# Designing a minibinder against an IrrE N-terminal-like domain

The target is a bacterial IrrE N-terminal-like domain-containing protein.

Target sequence: MPNREYIQNVANKLIKKFDTRDPFQLCQAIGVEVFYADLGNLKGMYKYLKKNRFAVINENLDPFTKTLVCAHELGHDILHQNLARKVCLQEFILYDMKSRPEYEANLFASEILLPDDIILNLARDGYDIEQISKELCTDINLIALKVSSMNTRGYRFDNTIDAKCNFLK

Starting binder sequence: SIPARLLKIVLDSGDPASFRILISMARQYPEDEELLREMRRNASGIRRFFSAEQIERILEVLSDNPDSERIREILREILRSR

Every structure and every effect on binding described here comes from computation, not from an experiment.

## The helices around target Phe35

Problem: What happens when Leu6Ile changes the branching of a side chain in binder helix 1?

Solution: The modelled interface deteriorates sharply, and the starting sequence remains the working design. Leu6 rests against target Phe35 and Phe54, whereas the candidate cannot be placed reliably on the target. Isoleucine is similarly hydrophobic but branches closer to the backbone, which may spoil the fit against these rings.

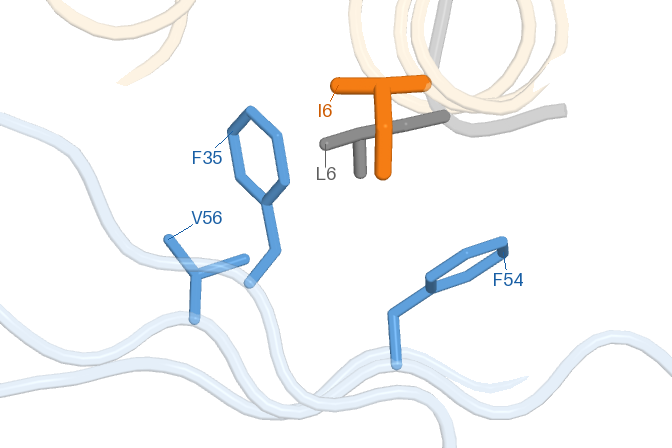
Leu6Ile is shown with the old side chain in gray, the new one in orange, and target Phe35, Phe54 and Val56 in blue. These views use one predicted model apiece and draw its polar contacts as dashes; some don't hold up in repeat predictions, and the text doesn't count them.

Problem: How does Met25Leu, in binder helix 2, affect binding?

Solution: Predicted binding is essentially unchanged, and the working design keeps Met25. Both side chains lie against target Phe35, suggesting that either can supply the nonpolar contact here.

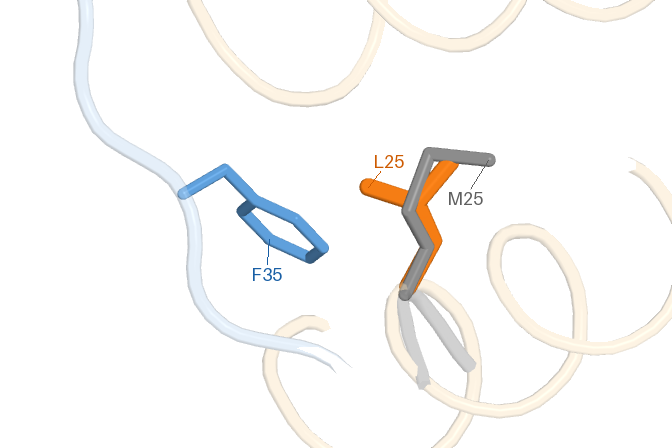
Met25Leu is shown beside target Phe35.

Problem: What follows from combining Ile2Glu and Asp12Tyr in helix 1?

Solution: This candidate is expected to be a much weaker binder and is set aside. Ile2 originally contacts target Glu33 and Phe54, while Asp12 forms a salt bridge with target Lys47 and touches Leu49. No dependable binding arrangement emerges for the candidate. Placing a negative charge near Glu33 and removing one near Lys47 could each be costly, but their effects cannot be separated.

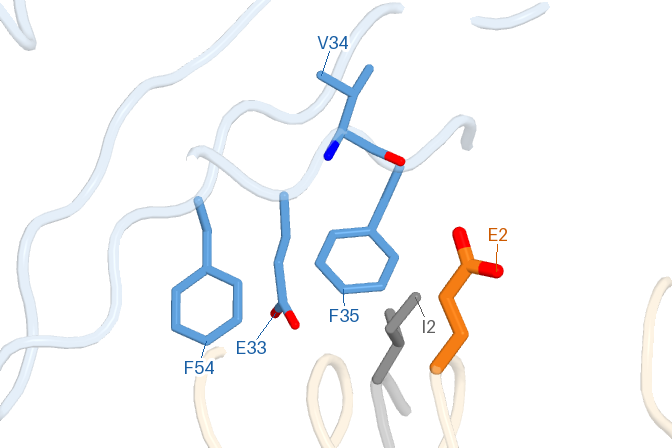
Ile2Glu is shown with target Glu33, Val34, Phe35 and Phe54.

Problem: What is the effect of Gln28Leu, at the end of helix 2?

Solution: The substitution is predicted to impair binding, so Gln28 stays. Glutamine lies against target Phe35 and hydrogen-bonds to the backbone of Tyr36. Leucine only grazes Tyr36, and its side chain cannot form that bond, which probably contributes to the loss.

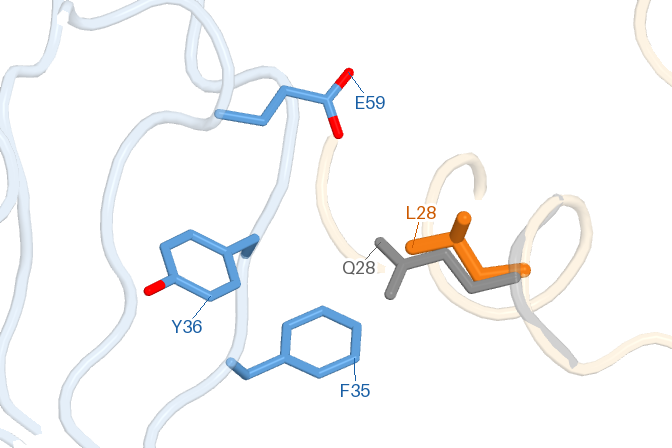
Gln28Leu is shown with target Phe35, Tyr36 and Glu59.

Problem: How does an aromatic side chain fare at the same position, in Gln28Tyr?

Solution: It is computed to be strongly unfavorable and is dropped. Tyrosine touches and hydrogen-bonds to target Glu59 but gives up the contacts with Phe35 and the Tyr36 backbone. A new hydrogen bond elsewhere apparently does not make up for glutamine's particular fit.

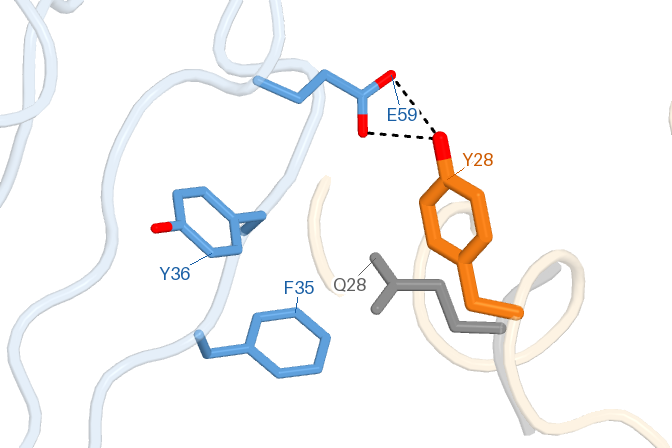
Gln28Tyr is shown with target Phe35, Tyr36 and Glu59.

## The target's acidic loop residues

Problem: What does Arg27His do in helix 2?

Solution: A much weaker binder is expected, and Arg27 is retained. Arginine forms a salt bridge with target Glu59, while the histidine candidate has no trustworthy placement on the target. Being shorter and mostly uncharged at neutral pH, histidine is probably a poor partner for that glutamate.

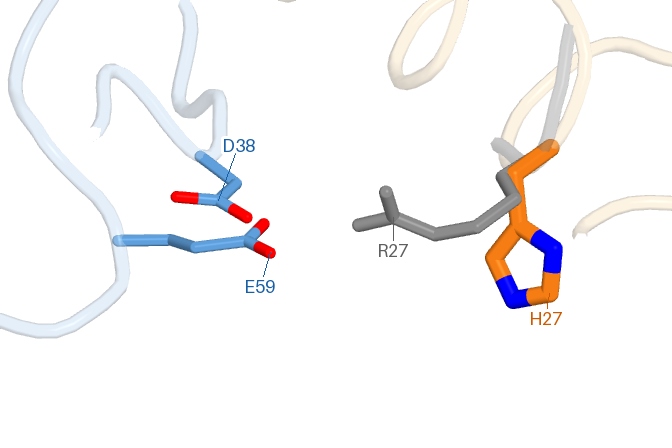
Arg27His is shown with target Asp38 and Glu59.

Problem: Earlier in helix 2, what comes of Arg20Phe?

Solution: It is predicted to impair binding severely and is not kept. Arg20 runs along target Asp38, Leu39 and Gly40, forming a salt bridge with Asp38. The candidate's position is too uncertain to assign new contacts, but phenylalanine has no charge to pair with Asp38, a likely reason for the result.

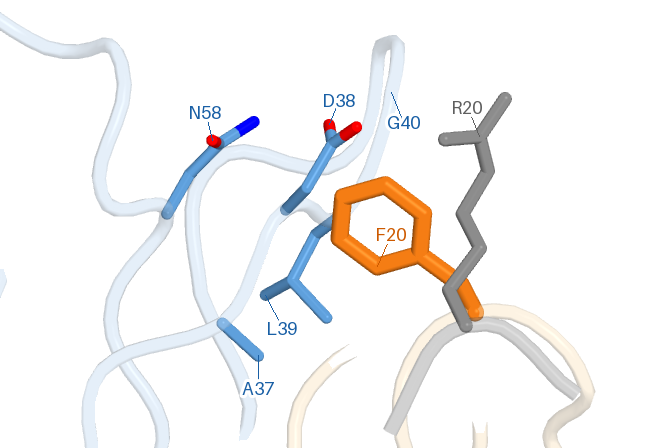
Arg20Phe is laid onto the earlier design's pose, with target Ala37, Asp38, Leu39, Gly40 and Asn58.

Problem: How does the binder respond to a small amide in helix 2, with Arg27Asn?

Solution: The modelled interface deteriorates, so the working design is unchanged. The salt bridge to target Glu59 disappears, and asparagine finds no lasting partner. Together with the histidine result, this suggests that position 27 benefits from arginine's reach and positive charge.

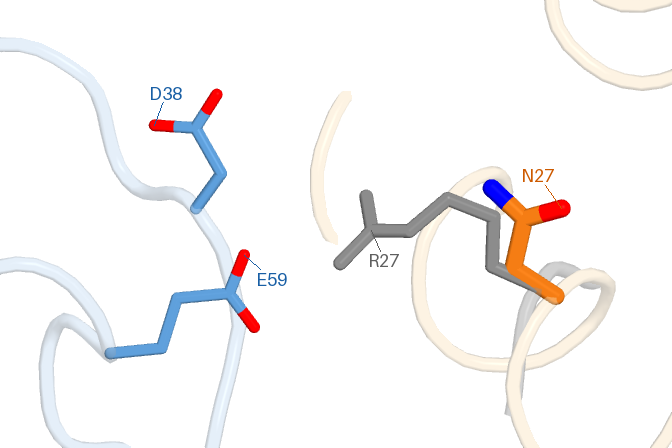
Arg27Asn is shown with target Asp38 and Glu59.

## Helix 1 and the start of helix 2

Problem: What happens when Ile9Leu and Ser13Val enter helix 1 together?

Solution: The pair is predicted to improve binding, and both join the working design. Ile9 contacts target Lys47, Leu49 and Phe54; Leu9 keeps Lys47 and Phe54 but trades Leu49 for Met45. Ser13 has no consistent partner, whereas Val13 brushes target Cys88. Rearranged nonpolar packing may explain the gain, though neither substitution can be credited alone.

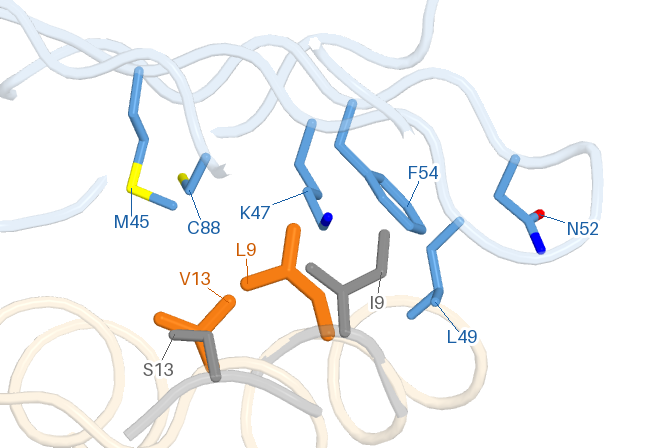
Ile9Leu and Ser13Val are shown with target Met45, Lys47, Leu49, Phe54 and Cys88.

Problem: What is the result of Leu6Gln in helix 1 with Ala17Met in helix 2?

Solution: The combination is computed to be highly unfavorable and is discarded. Gln6 still touches target Phe35 and adds a hydrogen bond to Glu33, but loses Phe54. Ala17 only skims target Leu39, Leu42, Met45 and Gln90, while Met17 presses against the first three.

Elsewhere, binder Leu9 and Ile21 gain contact with Phe35, but Leu9 leaves Met45, Arg20 leaves Gly40, and binder Asp15 loses its hydrogen bond to Gln90. Polarity at position 6, bulk at position 17, or both may be shifting the helices.

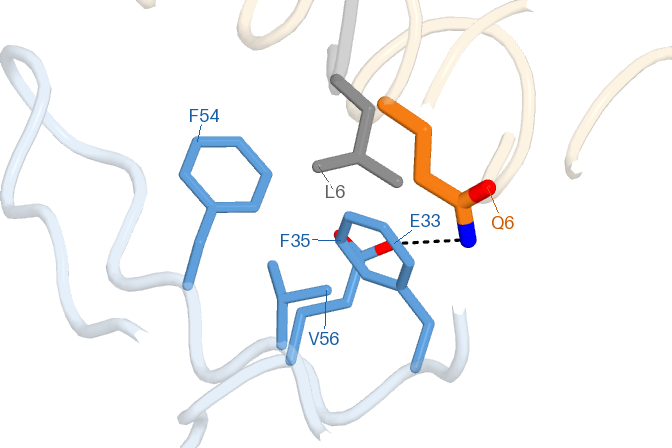
Leu6Gln is shown with target Glu33, Phe35, Phe54 and Val56.

Problem: What does reversing a charge in helix 2, with Arg20Asp, do?

Solution: The modelled interface deteriorates greatly, and Arg20 stays. Of arginine's contacts with target Asp38, Leu39 and Gly40, aspartate keeps only Leu39. Binder Leu9 also parts from target Met45, and binder Met25 from target Phe35. As with phenylalanine, the missing salt bridge is a likely cause, perhaps compounded here by repulsion from Asp38.

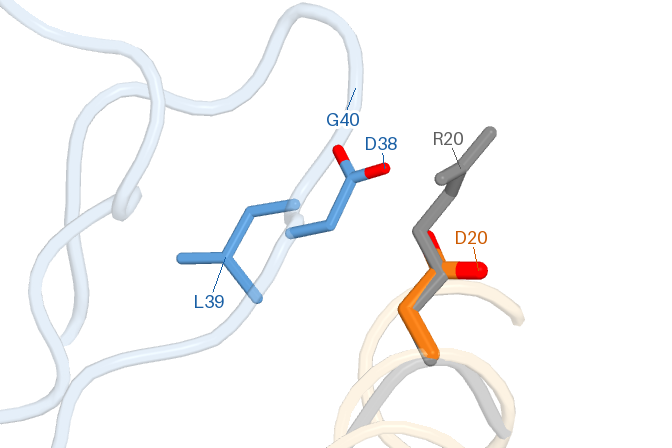
Arg20Asp is shown with target Asp38, Leu39 and Gly40.

Problem: How does shortening a helix 1 side chain, with Leu9Val, affect binding?

Solution: This candidate is expected to be a stronger binder and becomes the working design. Val9 keeps target Lys47 and Phe54, releases Met45 and recovers Leu49. Nearby, binder Arg5 now rests against target Glu33, and binder Val13 against Lys47. The smaller side chain may let the helix settle more snugly onto the target's strands.

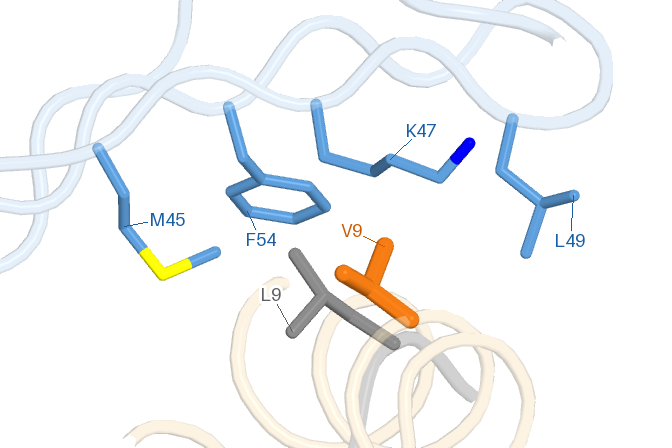
Leu9Val is shown with target Met45, Lys47, Leu49 and Phe54.

## Helix 2 beside target Leu39 and Met45

Problem: What comes of pairing Ile21Leu in helix 2 with Arg82Asn at the binder's C-terminus?

Solution: Together they are predicted to impair binding greatly, and neither is kept. Ile21 contacts target Leu39, Met45 and Val56, whereas Leu21 contacts Phe35 and Val56. Binder Ser24 loses Phe35, and Arg20 loses a hydrogen bond that it makes to the target Asp38 backbone in the working design. Position 82 has no persistent target contact in either form, so suspicion falls on position 21, although this pair cannot settle the matter.

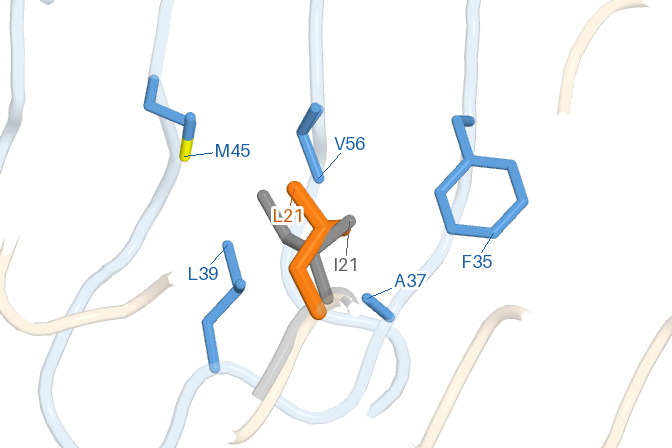
Ile21Leu is shown with target Phe35, Ala37, Leu39, Met45 and Val56.

Problem: What is the effect of Ala17Gln, near the start of helix 2?

Solution: It is computed to be unfavorable, so Ala17 remains. Alanine's light contacts with target Leu39, Leu42, Met45 and Gln90 give way to a firmer one with Leu42, and binder Arg20 loses its bond to the Asp38 backbone. A larger side chain may nudge this end of the helix out of position.

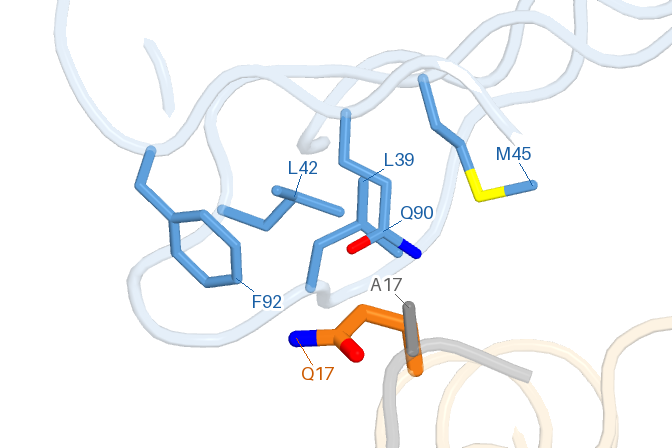
Ala17Gln is shown with target Leu39, Leu42, Met45, Gln90 and Phe92.

Problem: How do Ala17Gln and Arg20Asp, one helical turn apart, behave together?

Solution: A far weaker binder is expected, and the pair is set aside. Gln17 again settles against target Leu42. Asp20 makes only glancing contact with target Asp38 and Leu39, without arginine's salt bridge, backbone hydrogen bond or Gly40 contact. Each substitution is predicted to impair binding separately, and there is no sign that one rescues the other.

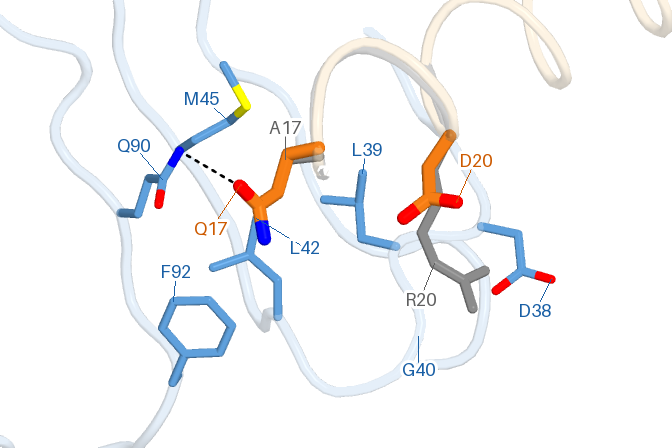
Arg20Asp and Ala17Gln are shown with target Asp38, Leu39, Gly40, Leu42 and Met45.

Problem: What does Ile21Leu do on its own?

Solution: The modelled interface deteriorates sharply, and Ile21 is retained. This time leucine keeps target Leu39, Met45 and Val56 and adds Phe35, so its own contacts do not explain the result. The losses lie elsewhere: binder Arg5 fits less closely against target Glu33, Val13 leaves target Lys47, and Arg20 loses its bond to the Asp38 backbone. Isoleucine's shape may help seat both helices.

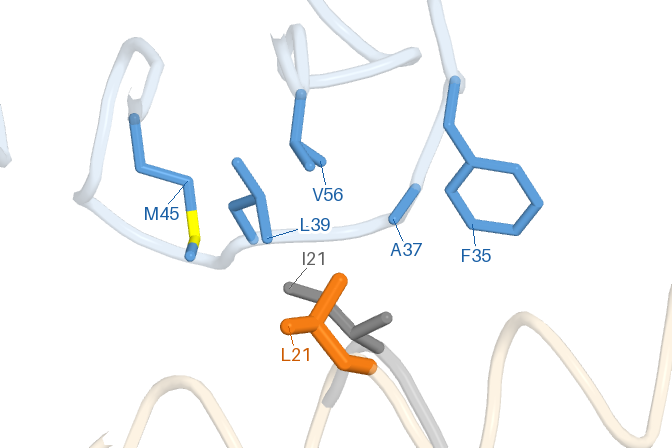
Ile21Leu is shown among target Phe35, Ala37, Leu39, Met45 and Val56.

## The helix ends and the target's strands

Problem: What happens when Asp12Glu lengthens a side chain in helix 1 and Gln28Asn shortens one in helix 2?

Solution: The pair is computed to be very unfavorable and is dropped. Glu12 still touches target Leu49, but its salt bridge moves from Lys47 to Lys50. Asn28 loses target Phe35 and the Tyr36 backbone, merely brushing Glu59. Binder Arg20 also loses its backbone bond to Asp38, and Ser24 its contact with Phe35. Length appears to matter even when chemistry is conserved, though each substitution's share is unknown.

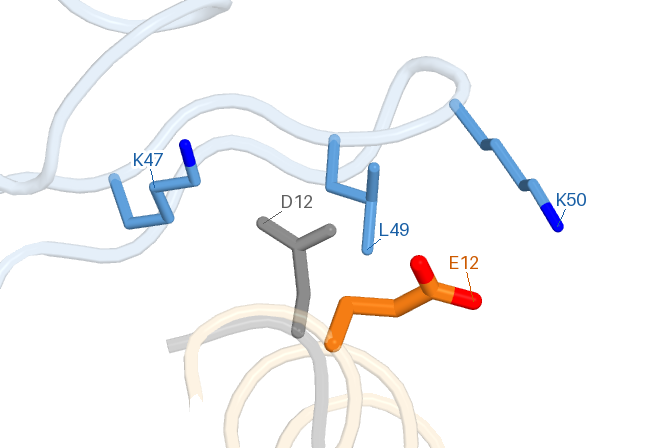
Asp12Glu is shown with target Lys47, Leu49 and Lys50.

Problem: How does Ile2Met, at the start of helix 1, affect binding?

Solution: The modelled interface improves, and Met2 enters the working design. Before this substitution, Ile2 rests only against target Glu33; methionine instead reaches Phe35 and Phe54. Binder Ile21 exchanges target Leu39 for Phe35, and Arg5 lies less closely against Glu33 while keeping its salt bridge. Methionine's flexible, nonpolar chain probably suits the aromatic surface.

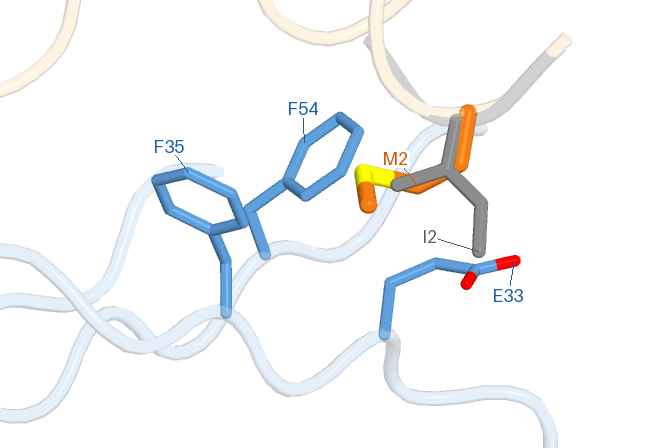
Ile2Met is shown with target Glu33, Phe35 and Phe54.

## The whole interface

The best design carries Ile2Met, Ile9Val (reached by way of leucine) and Ser13Val. It is expected to be a much stronger binder than the starting design, and its interface is modelled with confidence.

Final binder sequence: SMPARLLKVVLDVGDPASFRILISMARQYPEDEELLREMRRNASGIRRFFSAEQIERILEVLSDNPDSERIREILREILRSR

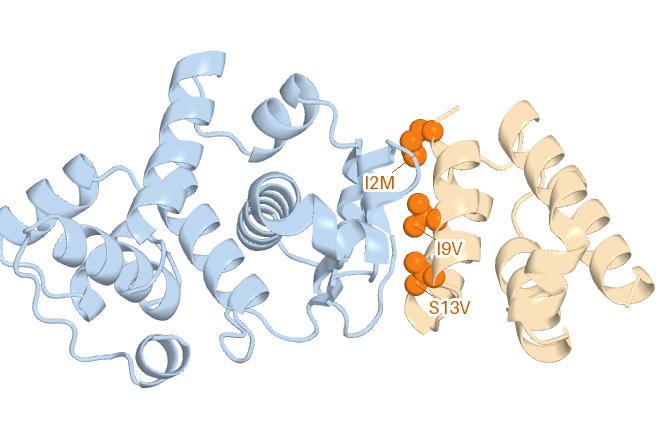
The final complex is shown with the target in pale blue, the binder in pale orange, and side chains that differ from the start as orange spheres.

The predictions favor a binder that covers the target's hydrophobic strand surface with precisely shaped nonpolar side chains. Binder Met2 and Leu6 cover target Phe35 and Phe54, while Ile21 meets Phe35, Met45 and Val56. Compact valines at binder positions 9 and 13 lie beside target Lys47, although Val13 is never tested alone. Position 25 accepts methionine or leucine, and position 17 appears best kept small.

Around this core, the predictions favor polar side chains of matching charge and reach. Binder Arg20 and Arg27 pair with target Asp38 and Glu59, and binder Gln28 bonds to the target Tyr36 backbone. Binder Asp12 pairs with target Lys47, though it is varied only in combinations. Binder Arg5, Asp15 and Ser24 add polar contacts whose importance is untested.

The predictions disfavor replacing the arginines at positions 20 and 27, giving up the backbone hydrogen bond at position 28, and swapping leucine and isoleucine at positions 6 and 21. More tentatively, since the evidence comes from paired substitutions, they also argue against polar side chains at positions 2 and 6, beside the target's two phenylalanines.